# Changing an antibody Fv against a Bacteroidota acylphosphatase

The target is an acylphosphatase from Bacteroidota.

Target sequence: MAQRSVHIIVTGRVQGVGYRWFVTQKAADYKITGWVRNLPDQNIEIVAHGTKPDMEVFIDWVKIGPTRARVLSVSVSDFVTESIPDSFSVR

Starting Fv, numbered sequentially along each chain: VH: EVQLLESGGGLVQPGGSLRLSCAASGFTFSYSEISWVRQAPGKGLELVSDIVNDFGDYATYYSDSVKDRFTISRDDSKNTLYLQMNSLRAEDTAVYYCTVRRNYTFGYWGQGTLVTVSS VL: DIQLTQSPSSLSASVGDRVTITCRASQSVSKNGVDLLHWYQQKPGKAPKLLIYRGSKLQSGVPSRFSGSGSGTDFTLTISSLQPEDFATYYCQHSVSEPETFGGGTKVEIK

Here is the predicted structure of the unmutated complex.
């Protein structure tokens, strides 16, 4: 099962709406490790690691967001790393 | 295993106030998003208010019918959700349910507490 | 705001009947290809119970005679063979945007 590591930028009305908590719950649901944080520009940044099938479902949920969010864009960039964390955290 | 126990309902006159509580156990309360949903006698369901956890900066939602009159809050150290209800009206008469959000749904519910607003 | 209109408002049926309940949304309840419409059962004097989530997914512990179908604006809850314990009111609910709302309910009475 192929591993994926992705860097994600989420734009829109995505801070102050429970987005980071929502992402944390989806990461647990699909065995994704990494982290999520608020950016100073009101966007959300995610670094995520997991299997390809789980990652595809996780990204779909990132595109949805919690009910209060208005997700305008999701930019996903794959990258290669040897350093994969064992948990998912909020920074 | 998940338990939600609402309390604080009762009879109150229009313009009065009540504070509802929901005692929670059987899950990690501090990580949860929790809502109040109400049901007027013989009527359907209405989402009243919702509060997210610390990671969501305790963001809140209020239906337009209760905005500026009701205040949702939580005390994570006591595993308790609250609803402060001020300026009560007859149309606020309902059973009030505490419910935990899961995957966009209302996944776990308490038994409800009745609020009656009557002159 | 998104209006959810359920029909019928009530029905009577016999044990063993196939029952269908519809929920129509005034706007799409799909977000990025996912239908955020859910079905609940409520028995008299009890809290609601989740049956179906995201249009068609069966909640754990719910009998397989319950199924959900539809997409976008038109959704159906089906009970393939009505049982005596299925006497209840059924609600649809959307979670796509604020305000999150419930349908008006469909009361199912068993003859």
């Amino acid at each position: 099962m192929a591993q994926r590591s992705v860097h994600i930028i989420v734009t829109g009305r995505v801070q102050g709406v429970g987005y980071r908590w929502f992402v944390t719950q989806k990461a647990a649901d699909y065995k994704i490790t990494g982290w999520v944080r608020n950016l100073p520009d009101q966007n959300i940044e995610i670094v995520a690691h997991g299997t390809k099938p789980d990652m595809e479902v996780f990204i779909d949920w990132v595109k949805i967001g919690p009910t209060r969010a208005r997700v305008l864009s999701v930019s996903v960039s794959d990258f290669v790393t040897e350093s994969i964390p064992d948990s998912f955290s909020v920074r | 295993e998940v338990q939600l126990l609402e309390s604080g309902g009762g009879l109150v006159q229009p313009g009065g106030s009540l504070r509802l509580s929901c005692a929670a156990s059987g899950f990690t309360f501090s990580y949860s998003e929790i809502s109040w949903v109400r049901q007027a006698p013989g009527k359907g369901l209405e989402l009243v208010s919702d509060i997210v956890n610390d990671f969501g900066d305790y963001a809140t939602y209020y239906s337009d019918s209760v905005k500026d009159r009701f205040t949702i809050s939580r005390d994570d150290s006591k595993n308790t959700l609250y609803l402060q209800m001020n300026s009560l009206r007859a149309e606020d008469t309902a059973v009030y349910y505490c419910t935990v959000r899961r995957n966009y749904t209302f996944g776990y519910w308490g038994q409800g507490t009745l609020v009656t607003v009557s002159s | 705001d998104i209006q959810l209109t359920q029909s019928p408002s009530s029905l009577s049926a016999s044990v063993g009947d196939r029952v269908t309940i519809t929920c129509r949304a005034s706007q799409s309840v799909s977000k990025n290809g996912v239908d955020l419409l859910h079905w609940y059962q409520q028995k008299p004097g009890k809290a609601p119970k989740l049956l179906i989530y995201r249009g068609s997914k069966l909640q754990s512990g719910v009998p397989s005679r319950f199924s959900g179908s539809g997409s976008g604006t038109d959704f159906t809850l089906t009970i393939s063979s009505l049982q005596p314990e299925d006497f209840a009111t059924y609600y649809c609910q959307h979670s796509v945007s604020e305000p999150e709302t419930f349908g008006g309910g469909t009361k199912v009475e068993i003859k």

Every structure and binding outcome here is a computed prediction, with no experiment behind it.

## Step 1: VL Ser95Leu

Against the starting design, VL Ser95Leu in CDR-L3 is predicted to leave binding about the same. Neither version has a reliable placement on the target, so there are no trustworthy contacts to compare. Serine stays.

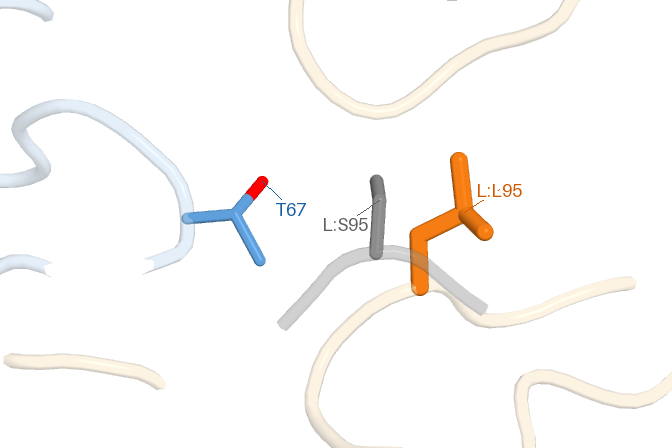
VL Ser95Leu near target Thr67, with the old side chain gray, the new one orange and target residues blue. The close-ups each come from a single predicted structure, whose polar contacts are dashed; the text follows the consensus of the predictions, so the two can differ.

## Step 2: VH Gly56Tyr, VL Ser97Leu and VL Glu100Arg

As I read the prediction, VH Gly56Tyr with VL Ser97Leu and Glu100Arg is a loss for binding. The changes add bulk to CDR-H2 and CDR-L3 and reverse a charge. The binding mode remains uncertain, so contacts cannot explain the decline, and none of the changes is kept.

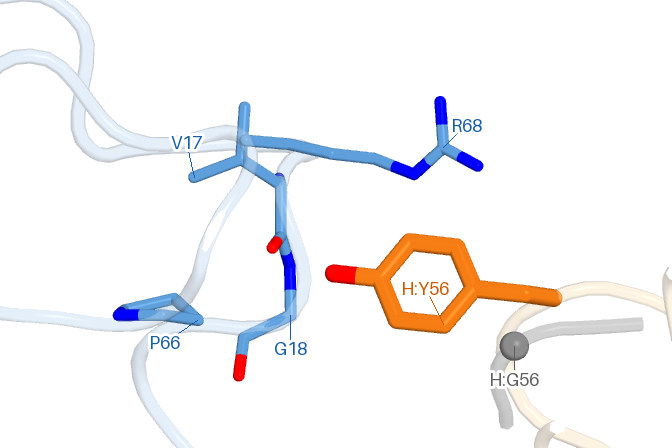
VH Gly56Tyr with target Val17, Gly18, Pro66 and Arg68, the old binder laid onto the new pose.

## Step 3: VH Asn53Gly and Asp57Trp

With VH Asn53Gly and Asp57Trp present, the binder's hold on the target is expected to loosen. CDR-H2 loses a polar side chain and trades an acid for a large aromatic ring. Again there is no dependable pose to explain the result. The starting sequence remains the best design so far.

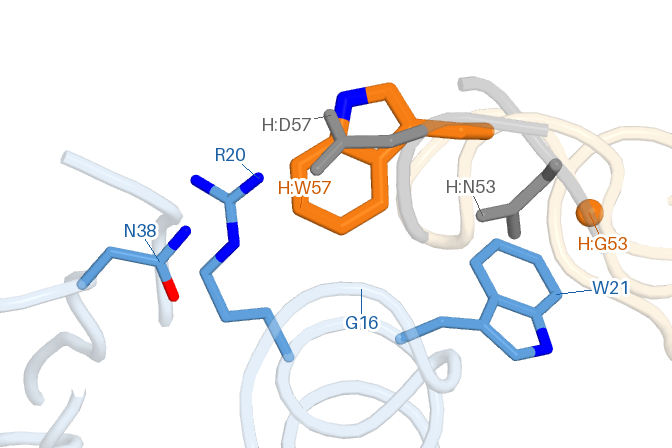
VH Asn53Gly and Asp57Trp with target Gly16, Arg20, Trp21 and Asn38.

## Step 4: VH Phe55Gly and Arg102Lys

For VH Phe55Gly with Arg102Lys, the predicted outcome is a large gain of affinity. The Fv now takes up a well-defined position. Gly55, in CDR-H2, only grazes target Arg20 and Val90, while Lys102, in CDR-H3, makes no consistent contact.

Neither new residue supplies much of a grip itself. Removing the phenyl ring may let CDR-H2 settle close to the target, where neighboring VH Asp54 now bonds to the backbone and pairs with Arg20. That is an inference, since the changes are not tested separately. Both are carried forward.

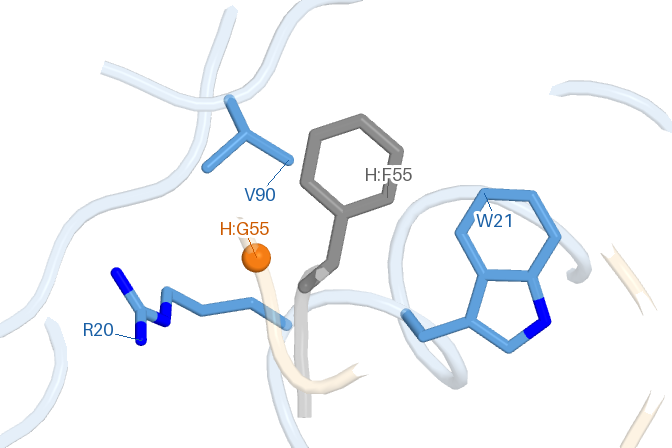
VH Phe55Gly with target Arg20, Trp21 and Val90.

## Step 5: VH Asp54Phe, Gly55Arg and Tyr104Asn

If VH Asp54Phe, Gly55Arg and Tyr104Asn are introduced, the computed verdict is severe impairment. The defined pose disappears.

In the best design so far, Asp54 hydrogen-bonds to the backbone of target Gly16, Gly18 and Tyr19 and forms a salt bridge with Arg20. Phenylalanine's side chain can do neither. Arginine at 55 brings bulk and positive charge beside that same Arg20. In CDR-H3, Tyr104 rests against target Phe22 and Trp61 and bonds to the Gly65 backbone, a span asparagine is probably too short to cover. Any of these could be responsible, and all are discarded.

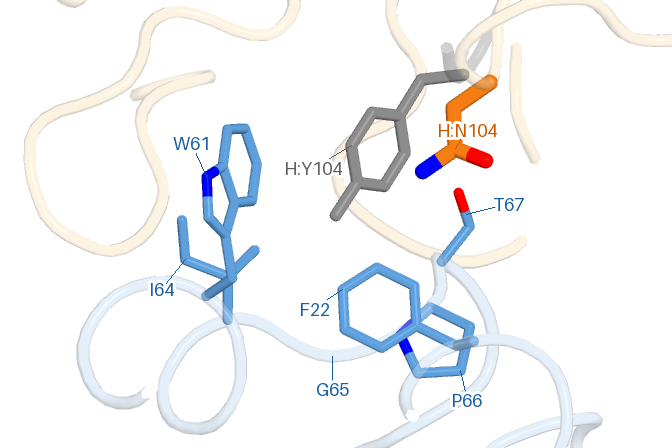
VH Tyr104Asn with target Phe22, Trp61, Gly65 and nearby residues, the variant laid onto the earlier design's pose.

## Step 6: VH Tyr31Val, VL Lys31Ile and VL Glu100Tyr

VH Tyr31Val with VL Lys31Ile and Glu100Tyr is predicted to be highly detrimental relative to the best design so far. Once more, the Fv has no reliable placement.

Beforehand, VH Tyr31 in CDR-H1 lies against target Trp21 and bonds to it through its own backbone. VL Lys31 in CDR-L1 touches target Ile64 and hydrogen-bonds to the Ala69 backbone, while VL Glu100 leans on target Thr67. Isoleucine lacks lysine's reach and donor group, and the other replacements alter the shape of contacting residues. The blame cannot be divided, and the set is dropped.

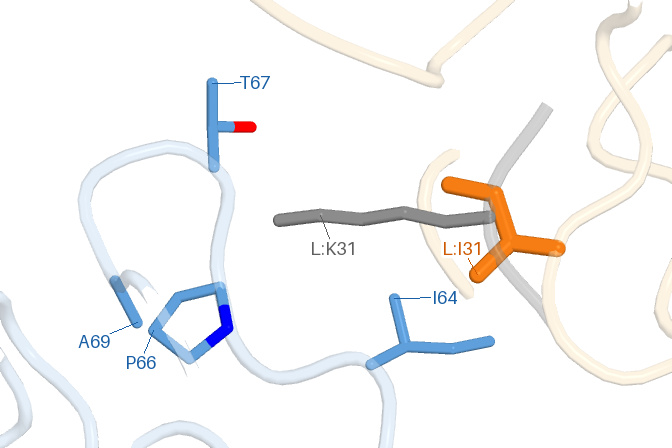
VL Lys31Ile with target Ile64, Pro66, Thr67 and Ala69.

## Step 7: VL Leu36Tyr

Against the best design so far, VL Leu36Tyr is predicted to make a much poorer binder. Leu36, in CDR-L1, only brushes target Ile64, yet this single change leaves the whole pose uncertain.

So light a contact does not explain the loss. The longer, rigid tyrosine may crowd the interface or disturb the neighboring loops. Leucine stays, and the lesson is that a residue making little contact need not have room to grow.

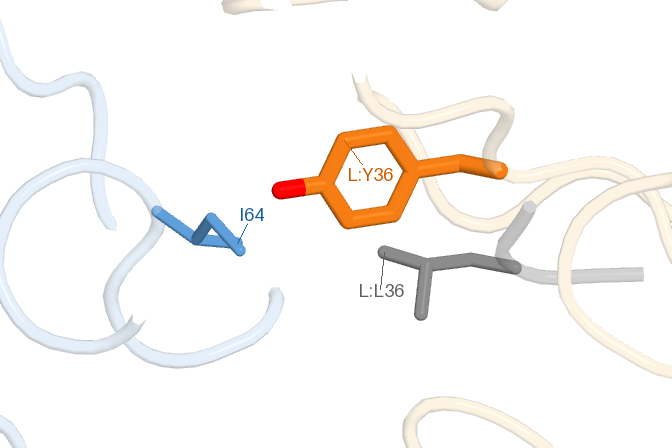
VL Leu36Tyr with target Ile64.

## Step 8: VL Asn32Arg

My reading of the prediction is that VL Asn32Arg is a large gain for binding. Asn32, in CDR-L1, sits against target Lys63 and Ile64 and bonds to the Asp60 backbone. Arginine keeps the packing, loses the hydrogen bond and puts a positive charge near Lys63, so the local contacts do not account for the gain.

The interface also shifts elsewhere. VH Glu33 now lies against target Trp21 while VH Tyr31 stops doing so, VH Asp54 bonds to the Trp21 backbone, and VH Tyr104 reaches target Pro66. Arginine may favor a better seating of the whole Fv. It is carried forward.

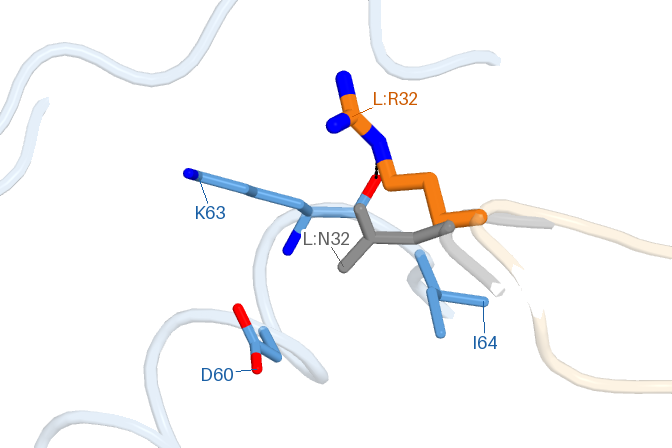
VL Asn32Arg with target Asp60, Lys63 and Ile64.

## Step 9: VH Asp57Gly

Once VH Asp57Gly is present, the binder's modelled hold on the target loosens sharply. Asp57 forms a salt bridge with target Arg20, whereas glycine makes no lasting contact.

VH Asp54 also loses its bonds to the backbone of target Arg20 and Trp21, and VH Glu33 leaves Trp21. New contacts from VH Asp54 to target Gly16 and from VL Lys31 to the target Pro66 backbone do not compensate. The acid at 57 probably both attracts Arg20 and holds CDR-H2 in register, which would also fit step 3. Asp57 is retained.

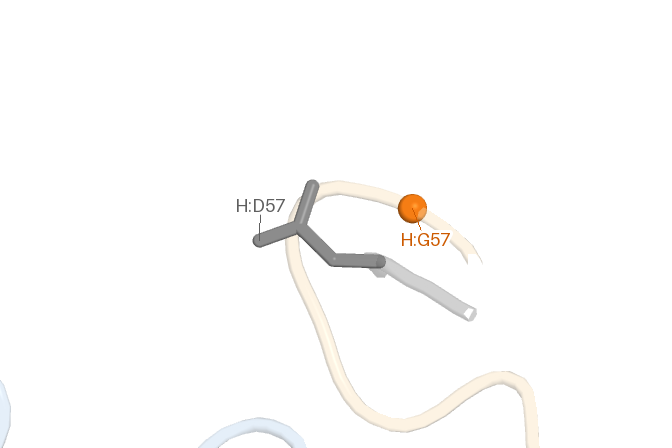
VH Asp57Gly, the old binder laid onto the new pose, with no target residue close enough to draw.

## Step 10: VH Glu33Met, VH Gly107Leu and VL Asp35Asn

For VH Glu33Met and Gly107Leu with VL Asp35Asn, the predicted outcome is a gain of affinity. Position 33, in CDR-H1, lies against target Trp21 both before and after. Methionine's flexible, nonpolar side chain plausibly suits the indole ring better than a carboxylate does.

VH 107 in CDR-H3 and VL 35 in CDR-L1 make no persistent target contact in either form, but they could affect loop shape or overall charge. Methionine therefore cannot take sole credit. All three changes join the best design so far.

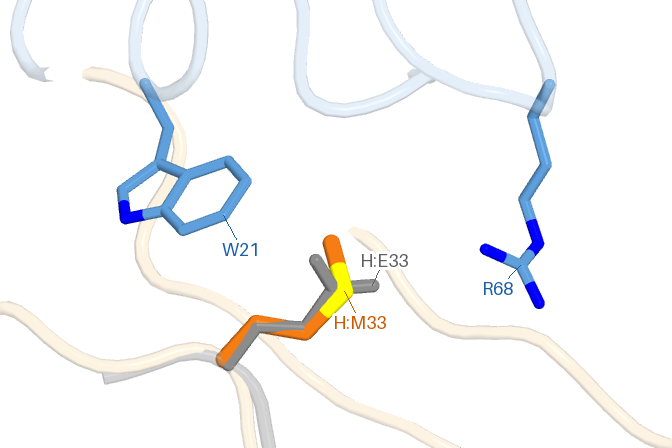
VH Glu33Met with target Trp21 and Arg68.

## Step 11: VH Tyr104Ile, VL Ser97Tyr and VL Glu100Ile

With VH Tyr104Ile, VL Ser97Tyr and VL Glu100Ile introduced, the computed verdict is impairment. Tyr104 nestles among target Phe22, Trp61 and Pro66 and bonds to the Gly65 backbone. Isoleucine gives up that bond and only skims Trp61 and Thr67.

VL Tyr97 reaches target Arg70, where serine merely brushed Thr67, and VL Ile100 maintains glutamate's contact with Thr67. VL Arg54 also moves away from the like charge of target Lys26. Losing Tyr104 is the likeliest cause of the decline, in keeping with step 5, though neither step isolates it. The changes are set aside.

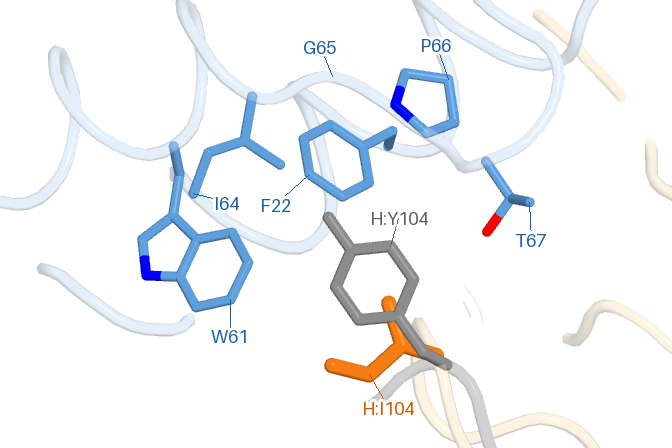
VH Tyr104Ile with target Phe22, Trp61, Ile64, Gly65, Pro66 and Thr67.

## Step 12: VH Tyr31Thr

Relative to the best design so far, VH Tyr31Thr is predicted to be roughly neutral for binding. Both residues hydrogen-bond to target Trp21 through their own backbone. Tyrosine's packing against Trp21 was already lost in step 8, which probably explains why the ring is dispensable here. With no clear gain, Tyr31 stays.

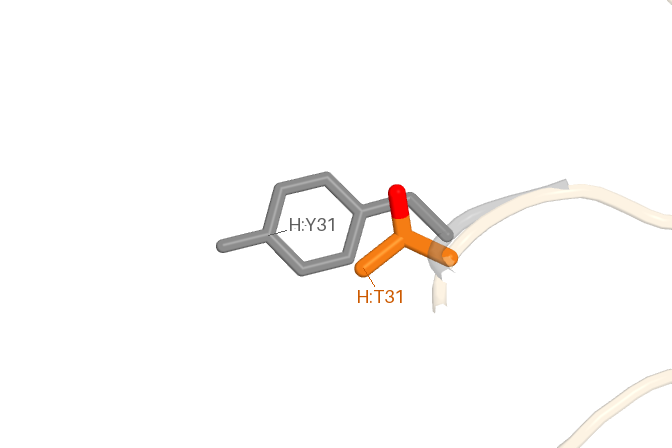
VH Tyr31Thr, with no target residue close enough to draw.

## Step 13: VH Asn103Pro and VL Glu98Asn

Against the best design so far, VH Asn103Pro with VL Glu98Asn is predicted to leave binding essentially unchanged. In CDR-H3, Asn103 hardly reaches target Lys26, whereas proline sits against Trp21, Phe22 and Gln25 on the target helix. In CDR-L3, Asn98 still touches target Arg68 but cannot form glutamate's salt bridge.

Elsewhere, VH Asp54 gains a bond to the target Tyr19 backbone, and VH Tyr104 loses touch with target Pro66. The gains and losses may cancel, or each may matter little. Neither change is adopted.

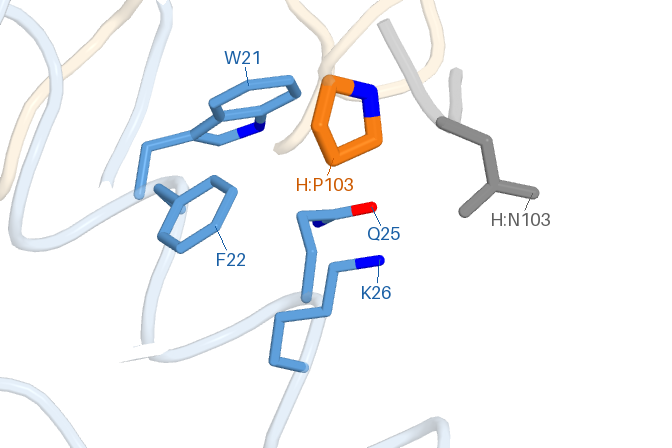
VH Asn103Pro with target Trp21, Phe22, Gln25 and Lys26, the old binder laid onto the new pose.

## Step 14: VH Val52Leu, Asn53Lys and Asn103Gln

As I read the prediction, VH Val52Leu, Asn53Lys and Asn103Gln together are a loss for binding. Leu52 keeps valine's contact with target Trp21 and adds Gly18, while Lys53 loses asparagine's faint touch on Trp21. Gln103 forms new hydrogen bonds with target Gln25, Lys26 and Asp29, and VH Arg101 comes to rest on Trp21.

However, VH Asp54 shifts its bonding from target Gly18 to Gly16, and VH Tyr31 loses its bond to Trp21. The larger residues at 52 and 53 may displace CDR-H2, costing more than the new contacts return. The set is not kept.

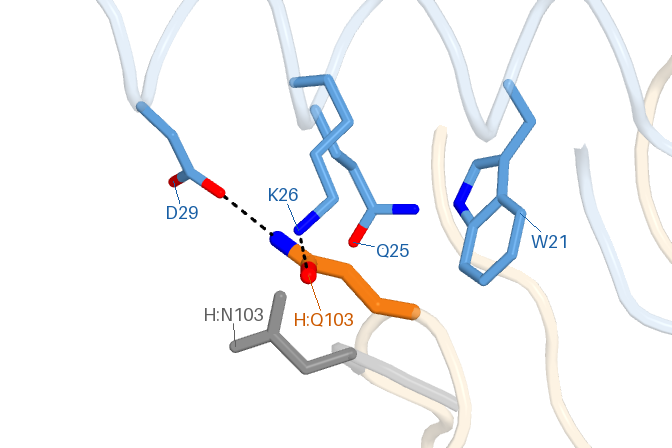
VH Asn103Gln with target Trp21, Gln25, Lys26 and Asp29, the old binder laid onto the new pose.

## Step 15: VH Asp54Glu, VH Gly55Ser and VL Ser95His

With VH Asp54Glu, VH Gly55Ser and VL Ser95His present, the binder's hold is expected to loosen greatly. Asp54 bonds to the backbone of target Gly18, Arg20 and Trp21 and pairs with the Arg20 side chain. Glutamate has the same charge but holds no stable contact, suggesting that this site requires aspartate's shorter reach.

VH Ser55 preserves glycine's backbone bond to target Arg20 and also touches Val90. VL His95 likewise preserves serine's backbone bond to target Thr67. Farther off, VH Asn103 gains bonds to target Lys26 and Asp29, but VH Tyr104 slips from Trp61 and Gly65 toward Trp21. Asp54Glu is the leading suspect, though it is not tested alone. These changes are rejected.

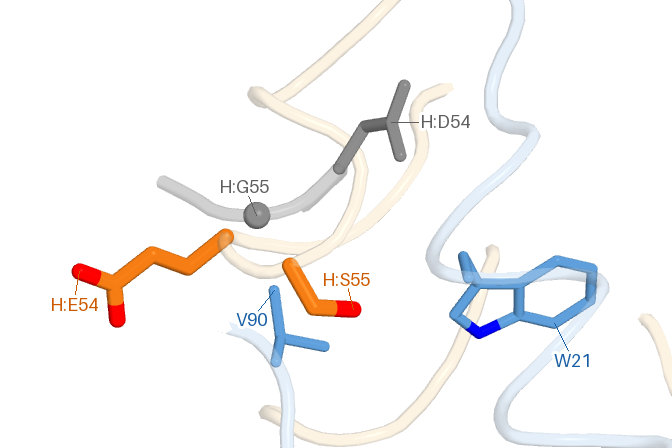
VH Asp54Glu and Gly55Ser with target Trp21 and Val90, the old binder laid onto the new pose.

## The final design

The best design overall comes from step 10. It carries VH Glu33Met, Phe55Gly, Arg102Lys and Gly107Leu, with VL Asn32Arg and Asp35Asn. It has a confidently modelled interface and is predicted to bind far better than the start.

Final Fv: VH: EVQLLESGGGLVQPGGSLRLSCAASGFTFSYSMISWVRQAPGKGLELVSDIVNDGGDYATYYSDSVKDRFTISRDDSKNTLYLQMNSLRAEDTAVYYCTVRKNYTFLYWGQGTLVTVSS VL: DIQLTQSPSSLSASVGDRVTITCRASQSVSKRGVNLLHWYQQKPGKAPKLLIYRGSKLQSGVPSRFSGSGSGTDFTLTISSLQPEDFATYYCQHSVSEPETFGGGTKVEIK

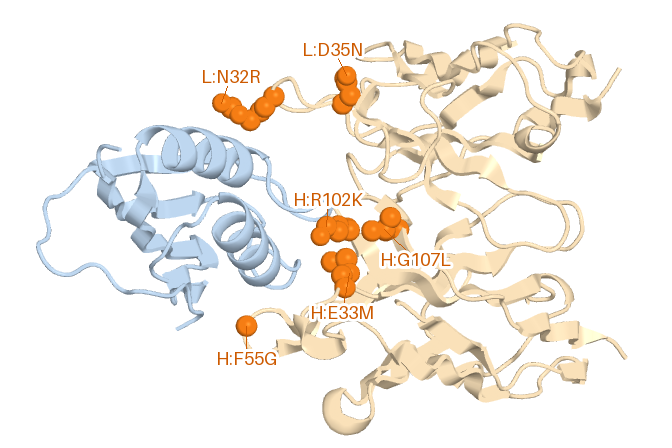
The whole final complex, with the target pale blue, the binder pale orange and side chains that differ from the start as orange spheres.

## What this target wants from a binder

The predictions favor a compact, acidic CDR-H2 where the target's loop enters the helix bearing Arg20. VH Asp54 accepts backbone hydrogen bonds there, and both it and VH Asp57 pair with Arg20, with a small residue at VH 55 alongside.

The target's aromatic surface appears to suit nonpolar partners: VH Met33 and Val52 against Trp21, and VH Tyr104 against Phe22, Trp61 and Pro66, with a hydrogen bond to Gly65. VL Lys31, Arg32 and Val34 cover target Ile64, and arginine is favored over asparagine at 32 despite nearby Lys63. VH Asp50 and VL Glu98 pair with target Arg68, although the latter bridge can be traded away. VH 31 and VL 95 bond through their backbones and seem more tolerant of side-chain changes.

The predictions argue most directly against removing the acid at VH 57 or placing tyrosine at VL 36. Combined changes also caution against replacing VH Asp54, even with glutamate, giving up VH Tyr104, or crowding CDR-H2. New contacts elsewhere bring no predicted benefit in the variants that disturb these anchors.